A minibinder for a bacterial phytanoyl-CoA dioxygenase

An exposed strand edge beside a greasy sheet poses a double problem: a binder must supply backbone hydrogen bonds to the edge and fit nonpolar side chains against the sheet, while accommodating the lysines and arginine nearby. Such was the site on phytanoyl-CoA dioxygenase from a Poribacteria bacterium, approached here with a 64-residue minibinder. Every structure and every effect on binding was a computational prediction, not a measurement.

The target sequence, possibly a single domain, was: MGPNVQLHHTKLFYKGTGKGIGFPMHQDAAWMRHEQNSQLAAIIHLTDATEEMGCLKIYPKSHQLGHFPLFNQRGRYLYPDLYPIDRATAVPVRRGQVLFFHYLTIHGSDINYSKQIRKTVLIQVNDPTDKSINGQHDRGHSQGLMLAGSSAF

The starting binder was: MSPLTFSLRQLRKIMEMVLNKLKKGEMEIEIEDDDDDGISKEEILKDAAEDMKIALKMFNEAMQ

Predicted starting complex, target first:
């Protein structure tokens, strides 16, 4: 990614306690393909995110493997046995830390088994010259805002 | 491909932008794995803005 950074999407996540299904393993690119695969995710942690709280789990360097076929459900997740979450690397972080990963990185999270809500903000950014191929998340507030450098036009 | 490189100043600006979006209610919200009813989106955004202020303070202290 060059010195120019453009905002694509932002979302606030409250991960409640006790039940649910977690976030199955996926690549963000399944929702927002770009021609040059420049997109990165940044997760700002508003609370701590321990393993018990359902912190992010990743397969390091998995972005180098390219796009994976999807389990044919509306969640756009990988097949459960291909990259099981129990073999993924947990990435616990503290409040105020920011976690970065490439939109092709295989990641997910387990259920929050703690008594505290995990709160995060996801920010997705791309090189402004990297055109969106699939527009599923093309309608966010402030989409296209330059966060660093200048627009290519 | 090289990893995206952010300066600390750029990252602080991004965090300040996020705080502003939370205060203005310009943020999409997802509540995961929670059947906790009765909390309005307005209350969630206000709560998140308060926690974002704390997170930004902790970020700034860790950097300098």
């Amino acid at each position: 990614m060059g010195p120019n950074v453009q905002l694509h999407h932002t979302k606030l996540f409250y991960k409640g306690t006790g039940k649910g299904i977690g976030f199955p393993m996926h690549q963000d690119a399944a929702w927002m393909r770009h021609e040059q695969n420049s997109q990165l995710a940044a997760i700002i942690h508003l609370t701590d995110a321990t393993e018990e709280m359902g912190c992010l789990k990743i397969y390091p360097k998995s972005h180098q493997l390219g796009h994976f076929p999807l389990f044919n459900q509306r969640g756009r997740y990988l097949y459960p046995d291909l990259y099981p979450i129990d073999r993924a690397t947990a990435v616990p972080v503290r409040r105020g830390q920011v976690l970065f990963f490439h939109y092709l990185t295989i990641h997910g999270s387990d259920i929050n088994y703690s008594k505290q809500i995990r709160k995060t903000v996801l920010i997705q950014v791309n090189d402004p010259t990297d055109k969106s191929i699939n527009g599923q998340h093309d309608r966010g507030h402030s989409q296209g805002l330059m966060l660093a450098g200048s627009s290519a036009f | 491909m090289s990893p995206l490189t952010f300066s600390l100043r750029q990252l602080r600006k991004i965090m300040e932008m996020v705080l502003n979006k939370l205060k203005k209610g310009e943020m999409e919200i997802e509540i995961e794995d929670d059947d906790d009813d009765g909390i309005s989106k307005e209350e969630i955004l206000k709560d998140a803005a308060e926690d974002m202020k704390i997170a930004l303070k902790m970020f700034n202290e860790a950097m300098q």

The binder's strand paired with the target's from Leu12 to Gly16, while its two helices and N-terminal loop covered the adjoining surface. Each design was made from the best so far, the incumbent, and compared with it. Substitutions always refer to the binder, and the residues they touched belong to the target.

The first design combined Leu4Phe, Glu32Arg and Ile54Val. Leu4 had touched target Met1 and Leu40, Ile54 lay against Arg95, and strand residue Glu32 formed a salt bridge with Lys15. In the prediction, the substitutions left binding about as tight, and they were not kept. Phe4 added target Val5, Val54 still reached Arg95, and Arg32 kept the backbone pairing without the salt bridge, suggesting that the bridge was dispensable.

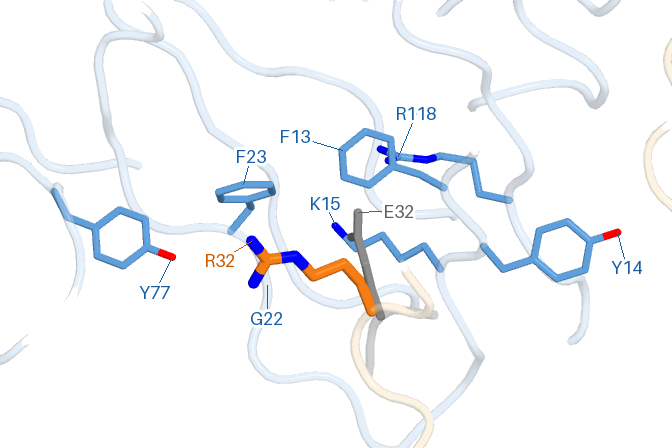
Glu32Arg near target Phe13, Lys15 and Phe23, with the old side chain gray, the new one orange and target residues blue. Each close-up shows one of several predicted models, with close polar atoms joined by dashes; the discussion ignores those that don't recur across predictions.

Next came Phe6Leu, Glu26Arg, Glu32Thr and Ala48Gly. Phe6 had rested on target Val5 and Phe100, Glu26 on His141, and Ala48, in the second helix, on Leu12 and Tyr14; Glu32 paired with Tyr14 and Gly16. Predicted binding dropped. Leu6 added target Leu40, but Arg26 and Gly48 made only glancing contact, and Thr32 lost both the salt bridge and the backbone bond to Gly16. Any of these losses could have contributed.

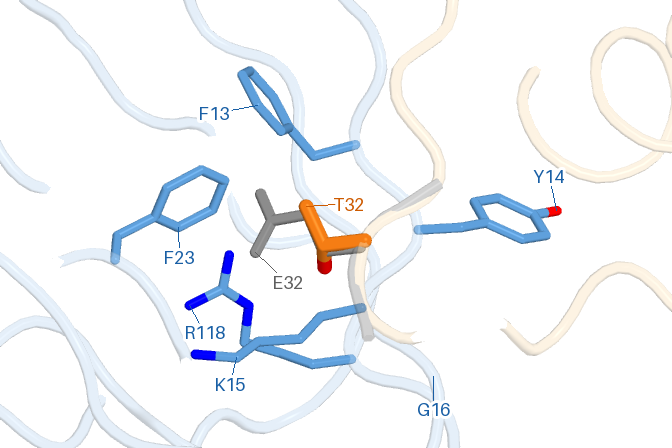
Glu32Thr beside target Tyr14, Lys15, Gly16 and Phe23.

Phe6Lys, Leu11Phe, Glu30Asp and Ala48Gly followed. Phe6 and the first helix's Leu11 had shared target Phe100, Glu30 formed a salt bridge with Lys11, and Ala48 sat against Tyr14. The set rendered the modelled binder far less potent, and its pose shifted. Asp30 preserved the bridge and Phe11 reached more of the sheet, but Gly48 receded and Lys6 found no stable partner. A charge plausibly suited that greasy patch poorly.

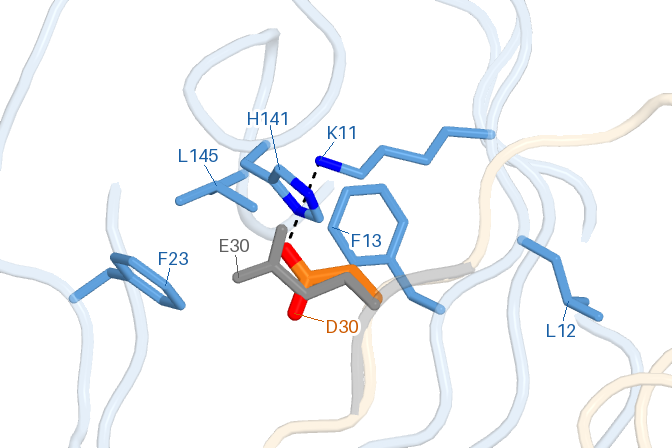
Glu30Asp beside target Lys11, Leu12 and Phe13.

Pro3Ala altered an N-terminal residue with no lasting target contact. It was predicted to leave binding about as tight. Ala3 was equally detached, and the incumbent stayed.

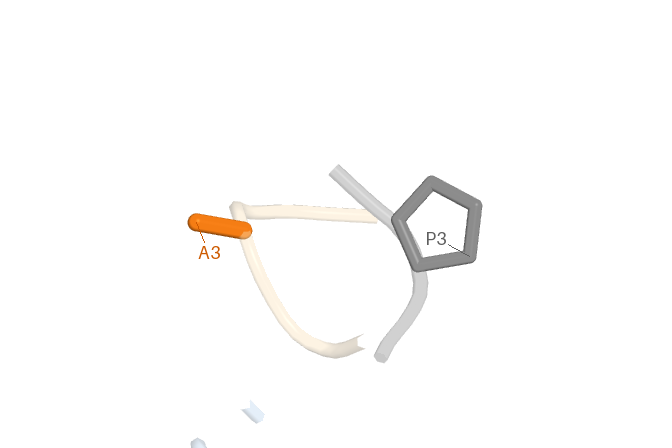
Pro3Ala, with the old binder laid onto the new pose and no target residue near enough to draw.

Another design carried Gln10Ser, Met15Ile, Asp33Ser and Met58Gln. Gln10 had grazed target Ala148, while Met15 lay on Ile44, Asp33 on Lys19 and Gly20, and Met58 on Arg95. Computed binding fell steeply. All the new side chains merely brushed the target. Losing the methionines' long, flexible nonpolar reach may have mattered, though neither change was isolated.

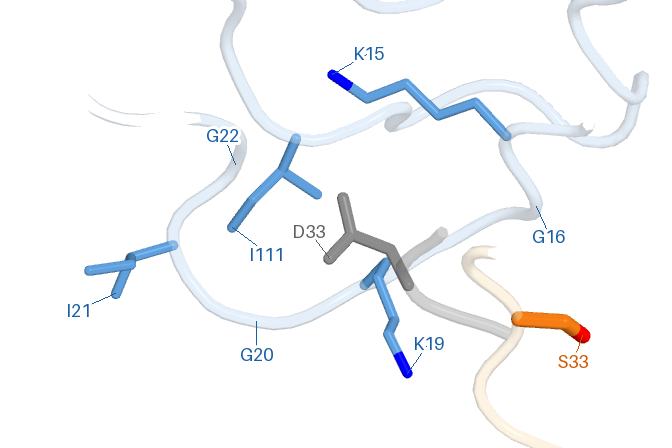
Asp33Ser near target Lys15, Gly16, Lys19 and Gly20.

Phe6Ile, Asp34Val and Asp36Gln were tried together. Phe6 had covered target Val5 and Phe100, whereas neither loop aspartate had a steady partner. The substitutions made the binder more potent in the prediction, and this design became the incumbent. Ile6 retained target Phe100, Val34 found Ile117, and Gln36 stayed free. The binder's Leu4 also moved onto target Val125 and Asn126. New packing or reduced charge in an acidic loop could explain the gain.

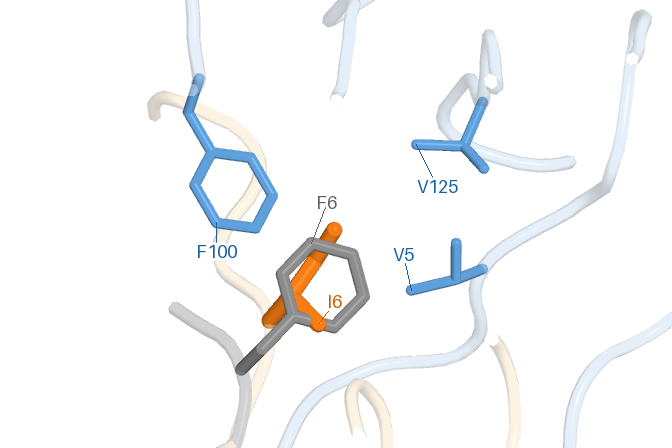
Phe6Ile among target Val5, Phe100 and Val125.

Ile6Leu then changed a residue that touched only target Phe100. It left the binder with tighter predicted binding and was carried forward. Leu6 reached target Val5 and Leu40 as well, probably because branching farther from the backbone fitted this patch better. The earlier design containing Leu6 had presumably been held back by its other substitutions.

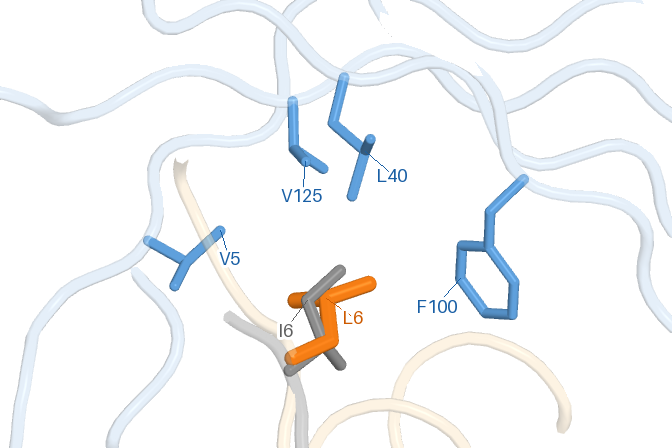
Ile6Leu among target Val5, Leu40, Phe100 and Val125.

The next set was Leu6Glu, Glu32Tyr, Ile44Lys and Met58Leu. Leu6 had occupied the target's Phe100 patch, Glu32 lay against Lys15, the binder's Ile44 against Tyr14, and Met58 against Arg95. Predicted binding declined and the pose moved. Tyr32 and Leu58 kept their partners, Lys44 lost a backbone hydrogen bond to Tyr14, and Glu6 disengaged. As with lysine, charge at position 6 was a likely liability.

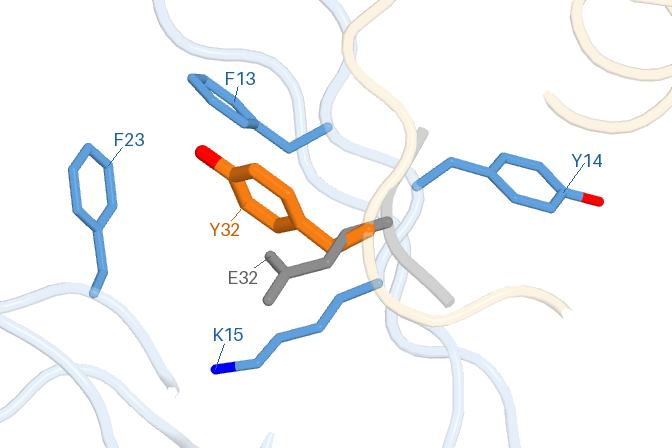
Glu32Tyr beside target Phe13, Tyr14, Lys15 and Phe23.

Ile29Leu, Ile31Trp and Phe59Ile came next. On the binder's strand, Ile29 had met target Leu12 and Ile31 grazed Tyr14; in its second helix, Phe59 touched Val98. The trio rendered the modelled binder less potent. Leu29 added Tyr14, but Trp31 gained nothing from its bulk and Ile59 fell out of contact. The binder's Met15 and Val18 also lost partners, hinting at disturbed helix packing.

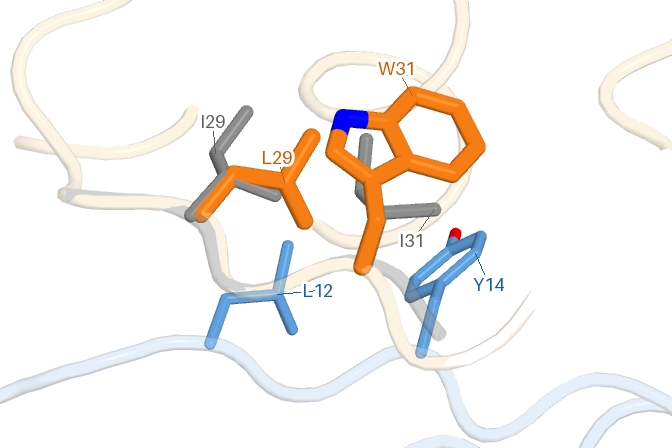
Ile29Leu and Ile31Trp near target Leu12 and Tyr14.

Leu11Ile, Glu30Ser and Phe59Ile were then combined. Leu11 had spanned target Val98 and Phe100, Glu30 bridged to Lys11, and Phe59 also touched Val98. They left predicted binding much weaker. Ser30 kept the backbone pairing but lost the bridge, while Ile11, Ile59 and the binder's Met15 all let go of Val98. Uncovering that valine was a plausible cost.

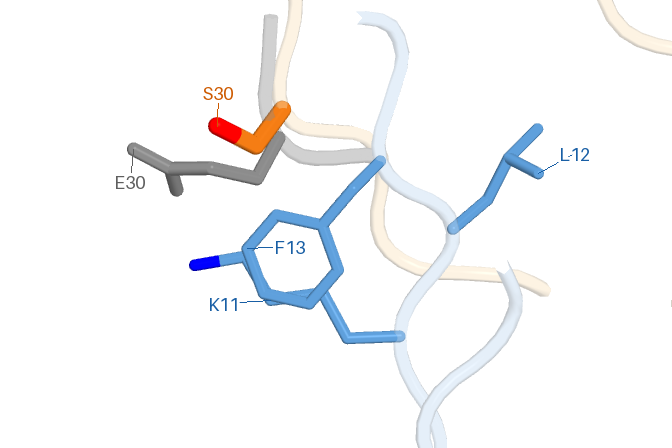
Glu30Ser beside target Lys11, Leu12 and Phe13.

Leu11Phe was tested alone, replacing the leucine on target Val98 and Phe100. Computed binding dropped. The ring added target Ala42, Ile44 and Ile123, yet the binder's Met15 lost Val98 and its Val18 lost Ile44. The larger side chain seemed to gain contacts at its neighbors' expense.

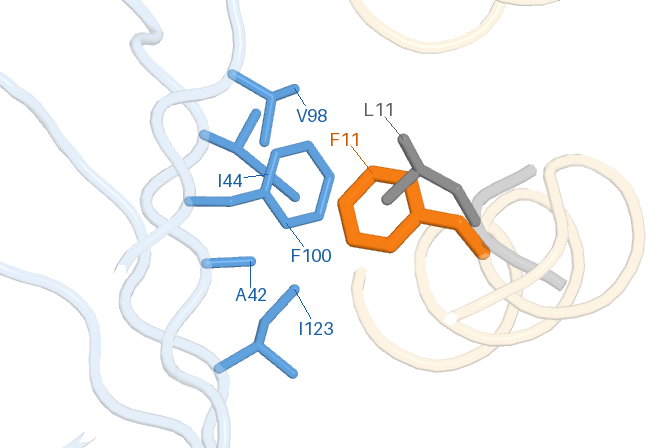
Leu11Phe among target Ala42, Ile44, Val98, Phe100 and Ile123.

Ile44Leu changed a second-helix residue that lay against target Tyr14 and hydrogen-bonded to it through the backbone. The binder was predicted to be neither more nor less potent, so isoleucine stayed. Leu44 preserved both interactions, suggesting that either aliphatic shape served.

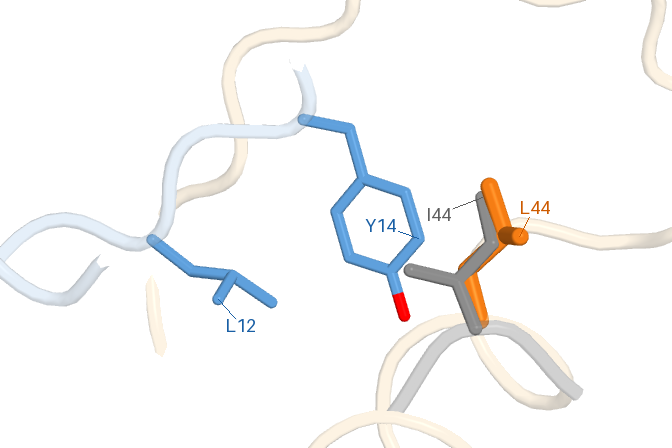
Ile44Leu near target Leu12 and Tyr14.

Gln10Glu, Leu11Asn, Ile31Val and Phe59Leu followed. Gln10 had hydrogen-bonded to the backbone of target Pro3, Leu11 and Phe59 shared Val98, and Ile31 grazed Tyr14. The set left modelled binding far weaker, in a different pose. Asn11 bonded to Val98's backbone and abandoned Phe100, while the other new residues scarcely reached the target. A polar group probably could not replace leucine's nonpolar packing.

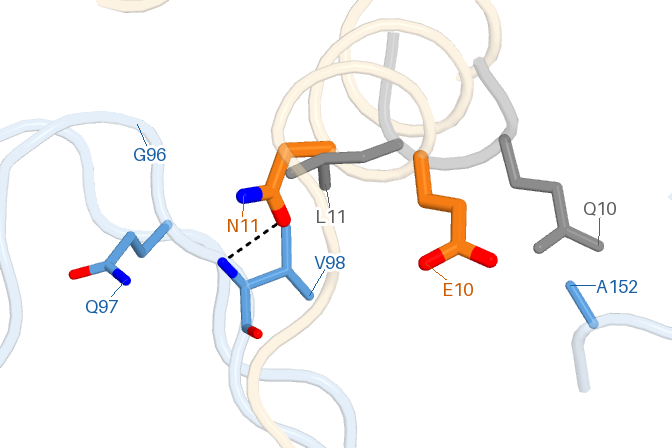
Gln10Glu and Leu11Asn near target Gly96, Gln97, Val98 and Ala152, with the old binder laid onto the new pose.

Met58Arg replaced the methionine lying against target Arg95. Predicted binding fell sharply. Arg58 hardly touched Arg95, and the binder's Met15, Val18 and Met27 lost contacts with the sheet. Repulsion between the arginines may have unsettled the wider interface.

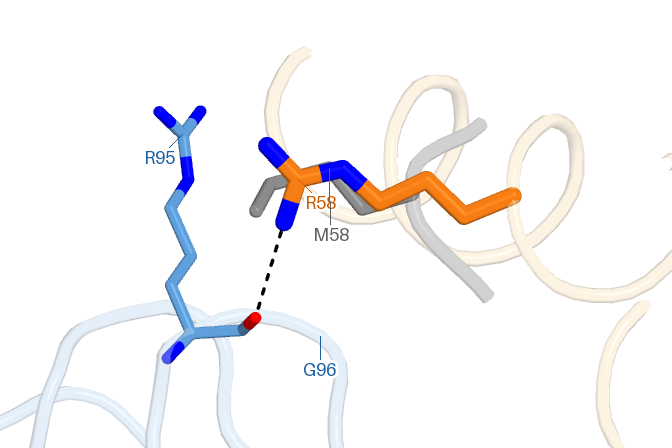
Met58Arg near target Arg95 and Gly96.

Phe59Trp enlarged the ring resting on target Val98. It rendered the binder about equally potent in the prediction and was not kept. Trp59 lay on Gly96 instead, and the binder's Leu11 lost Val98. An aromatic residue here apparently could change partners at little cost.

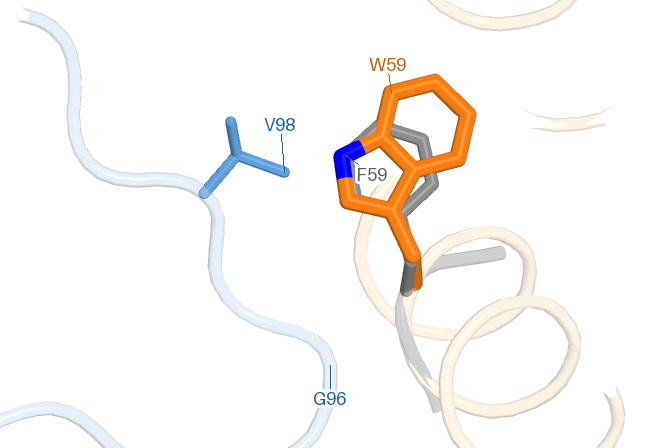
Phe59Trp near target Gly96 and Val98.

Met1Ser, Leu4Val, Lys21Arg and Ile31Leu formed another design. Leu4 had lain on target Val5 and Val125 through Asp127, while Met1 only brushed Gln36, Lys21 brushed Thr10 and Gln143, and Ile31 brushed Tyr14. Together they left predicted binding tighter, giving a new incumbent. Val4 added target Leu40 and a backbone hydrogen bond with Ser38, Arg21 bonded to Ser142, and Leu31 settled against Tyr14; Ser1 remained peripheral. These additions probably helped, but their shares could not be separated.

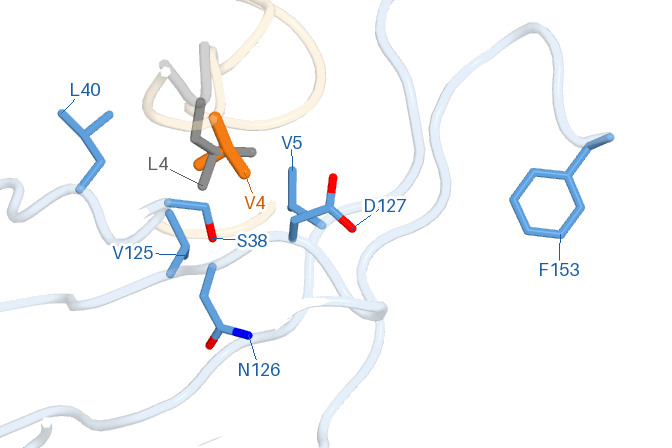
Leu4Val among target Val5, Ser38, Leu40, Val125, Asn126 and Asp127.

Glu30Ala removed a strand side chain that touched target Phe13 and formed a salt bridge with Lys11. Computed binding stayed level, and glutamate was retained. Ala30 lost the bridge but kept the packing and the backbone bonds to Leu12 and Tyr14, which evidently mattered more. The lost bridge was therefore an unlikely sole explanation for the earlier Ser30 design's decline.

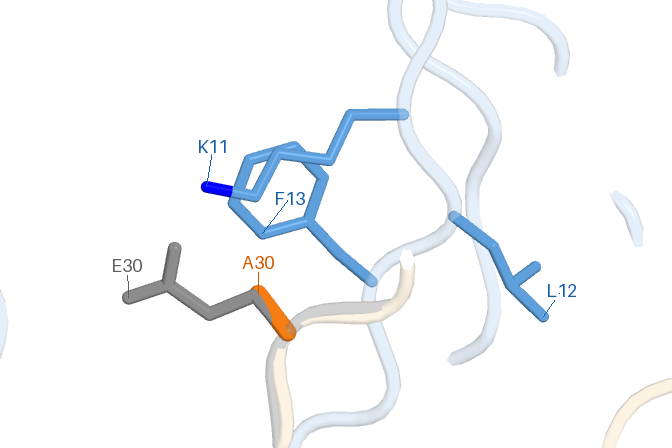
Glu30Ala beside target Lys11, Leu12 and Phe13.

Pro3Ala was tried again, now that Pro3 rested on target His102. The modelled binder was about as potent, and proline stayed. Ala3 kept His102 and added Leu40, so the ring appeared unnecessary.

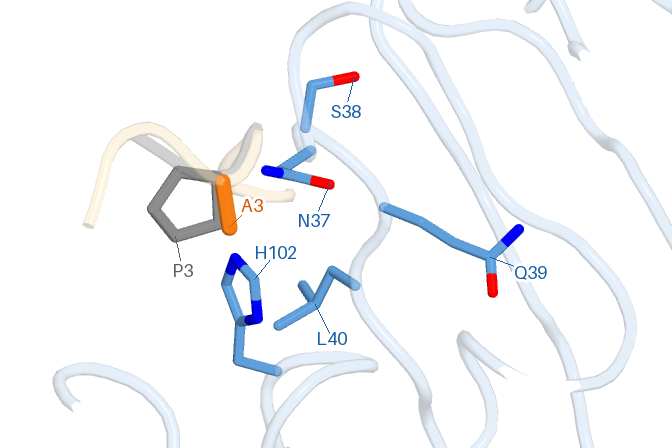
Pro3Ala near target Ser38, Leu40 and His102.

Ser2His, Asp33Gly and Ile54Ala were combined. Ser2 had grazed target Asn37 and Ser38, Asp33 lay on Gly16 and Gly18, and Ile54 on Arg95. They left predicted binding weaker. His2 stayed peripheral, Gly33 and Ala54 nearly lost contact, and the binder's Ala55 and Phe59 lost their partners. Valine had maintained contact at position 54, so alanine may have been too small, though Gly33 could also have loosened the strand's end.

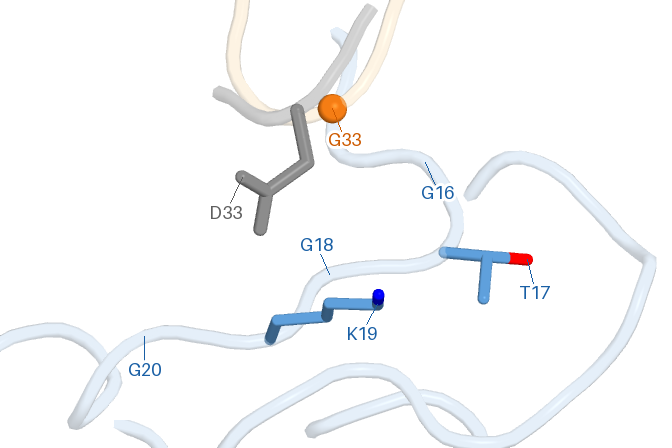
Asp33Gly near target Gly16, Thr17, Gly18 and Lys19.

The best design overall carried Met1Ser, Leu4Val, Phe6Leu, Lys21Arg, Ile31Leu, Asp34Val and Asp36Gln. Its predicted binding was far better than the starting binder's, with a confidently modelled interface.

Its sequence was: SSPVTLSLRQLRKIMEMVLNRLKKGEMEIELEDVDQDGISKEEILKDAAEDMKIALKMFNEAMQ

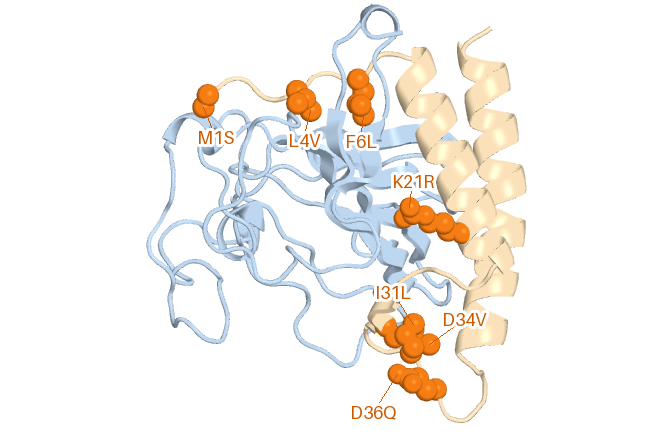
The whole final complex, with the target pale blue, the binder pale orange and side chains differing from the start as orange spheres.

Along the target's strand edge, the predictions favored backbone pairing from binder positions 28, 30 and 32 to Leu12, Tyr14 and Gly16, with the salt bridges at 30 and 32 apparently optional. Target Tyr14 was enclosed by the binder's Leu31, Val34, Ala48 and an isoleucine or leucine at 44. The binder's Asp47 and Asp51 met target Lys119, and Asp51 also met Arg95, although neither aspartate was varied.

On the greasy sheet, the predictions favored leucine at binder positions 6 and 11, supported by Met15, Val18 and an aromatic residue at 59. They favored nonpolar side chains at 54 and 58 against target Arg95, while Val4 and Arg21 added hydrogen bonds at the margins as part of a successful set. Arginine at 58 and phenylalanine at 11 were each unfavorable alone. Charge at 6, asparagine or isoleucine at 11, glycine at 48 and aliphatic residues at 59 appeared only in poorer combinations, making them choices to avoid on less certain evidence.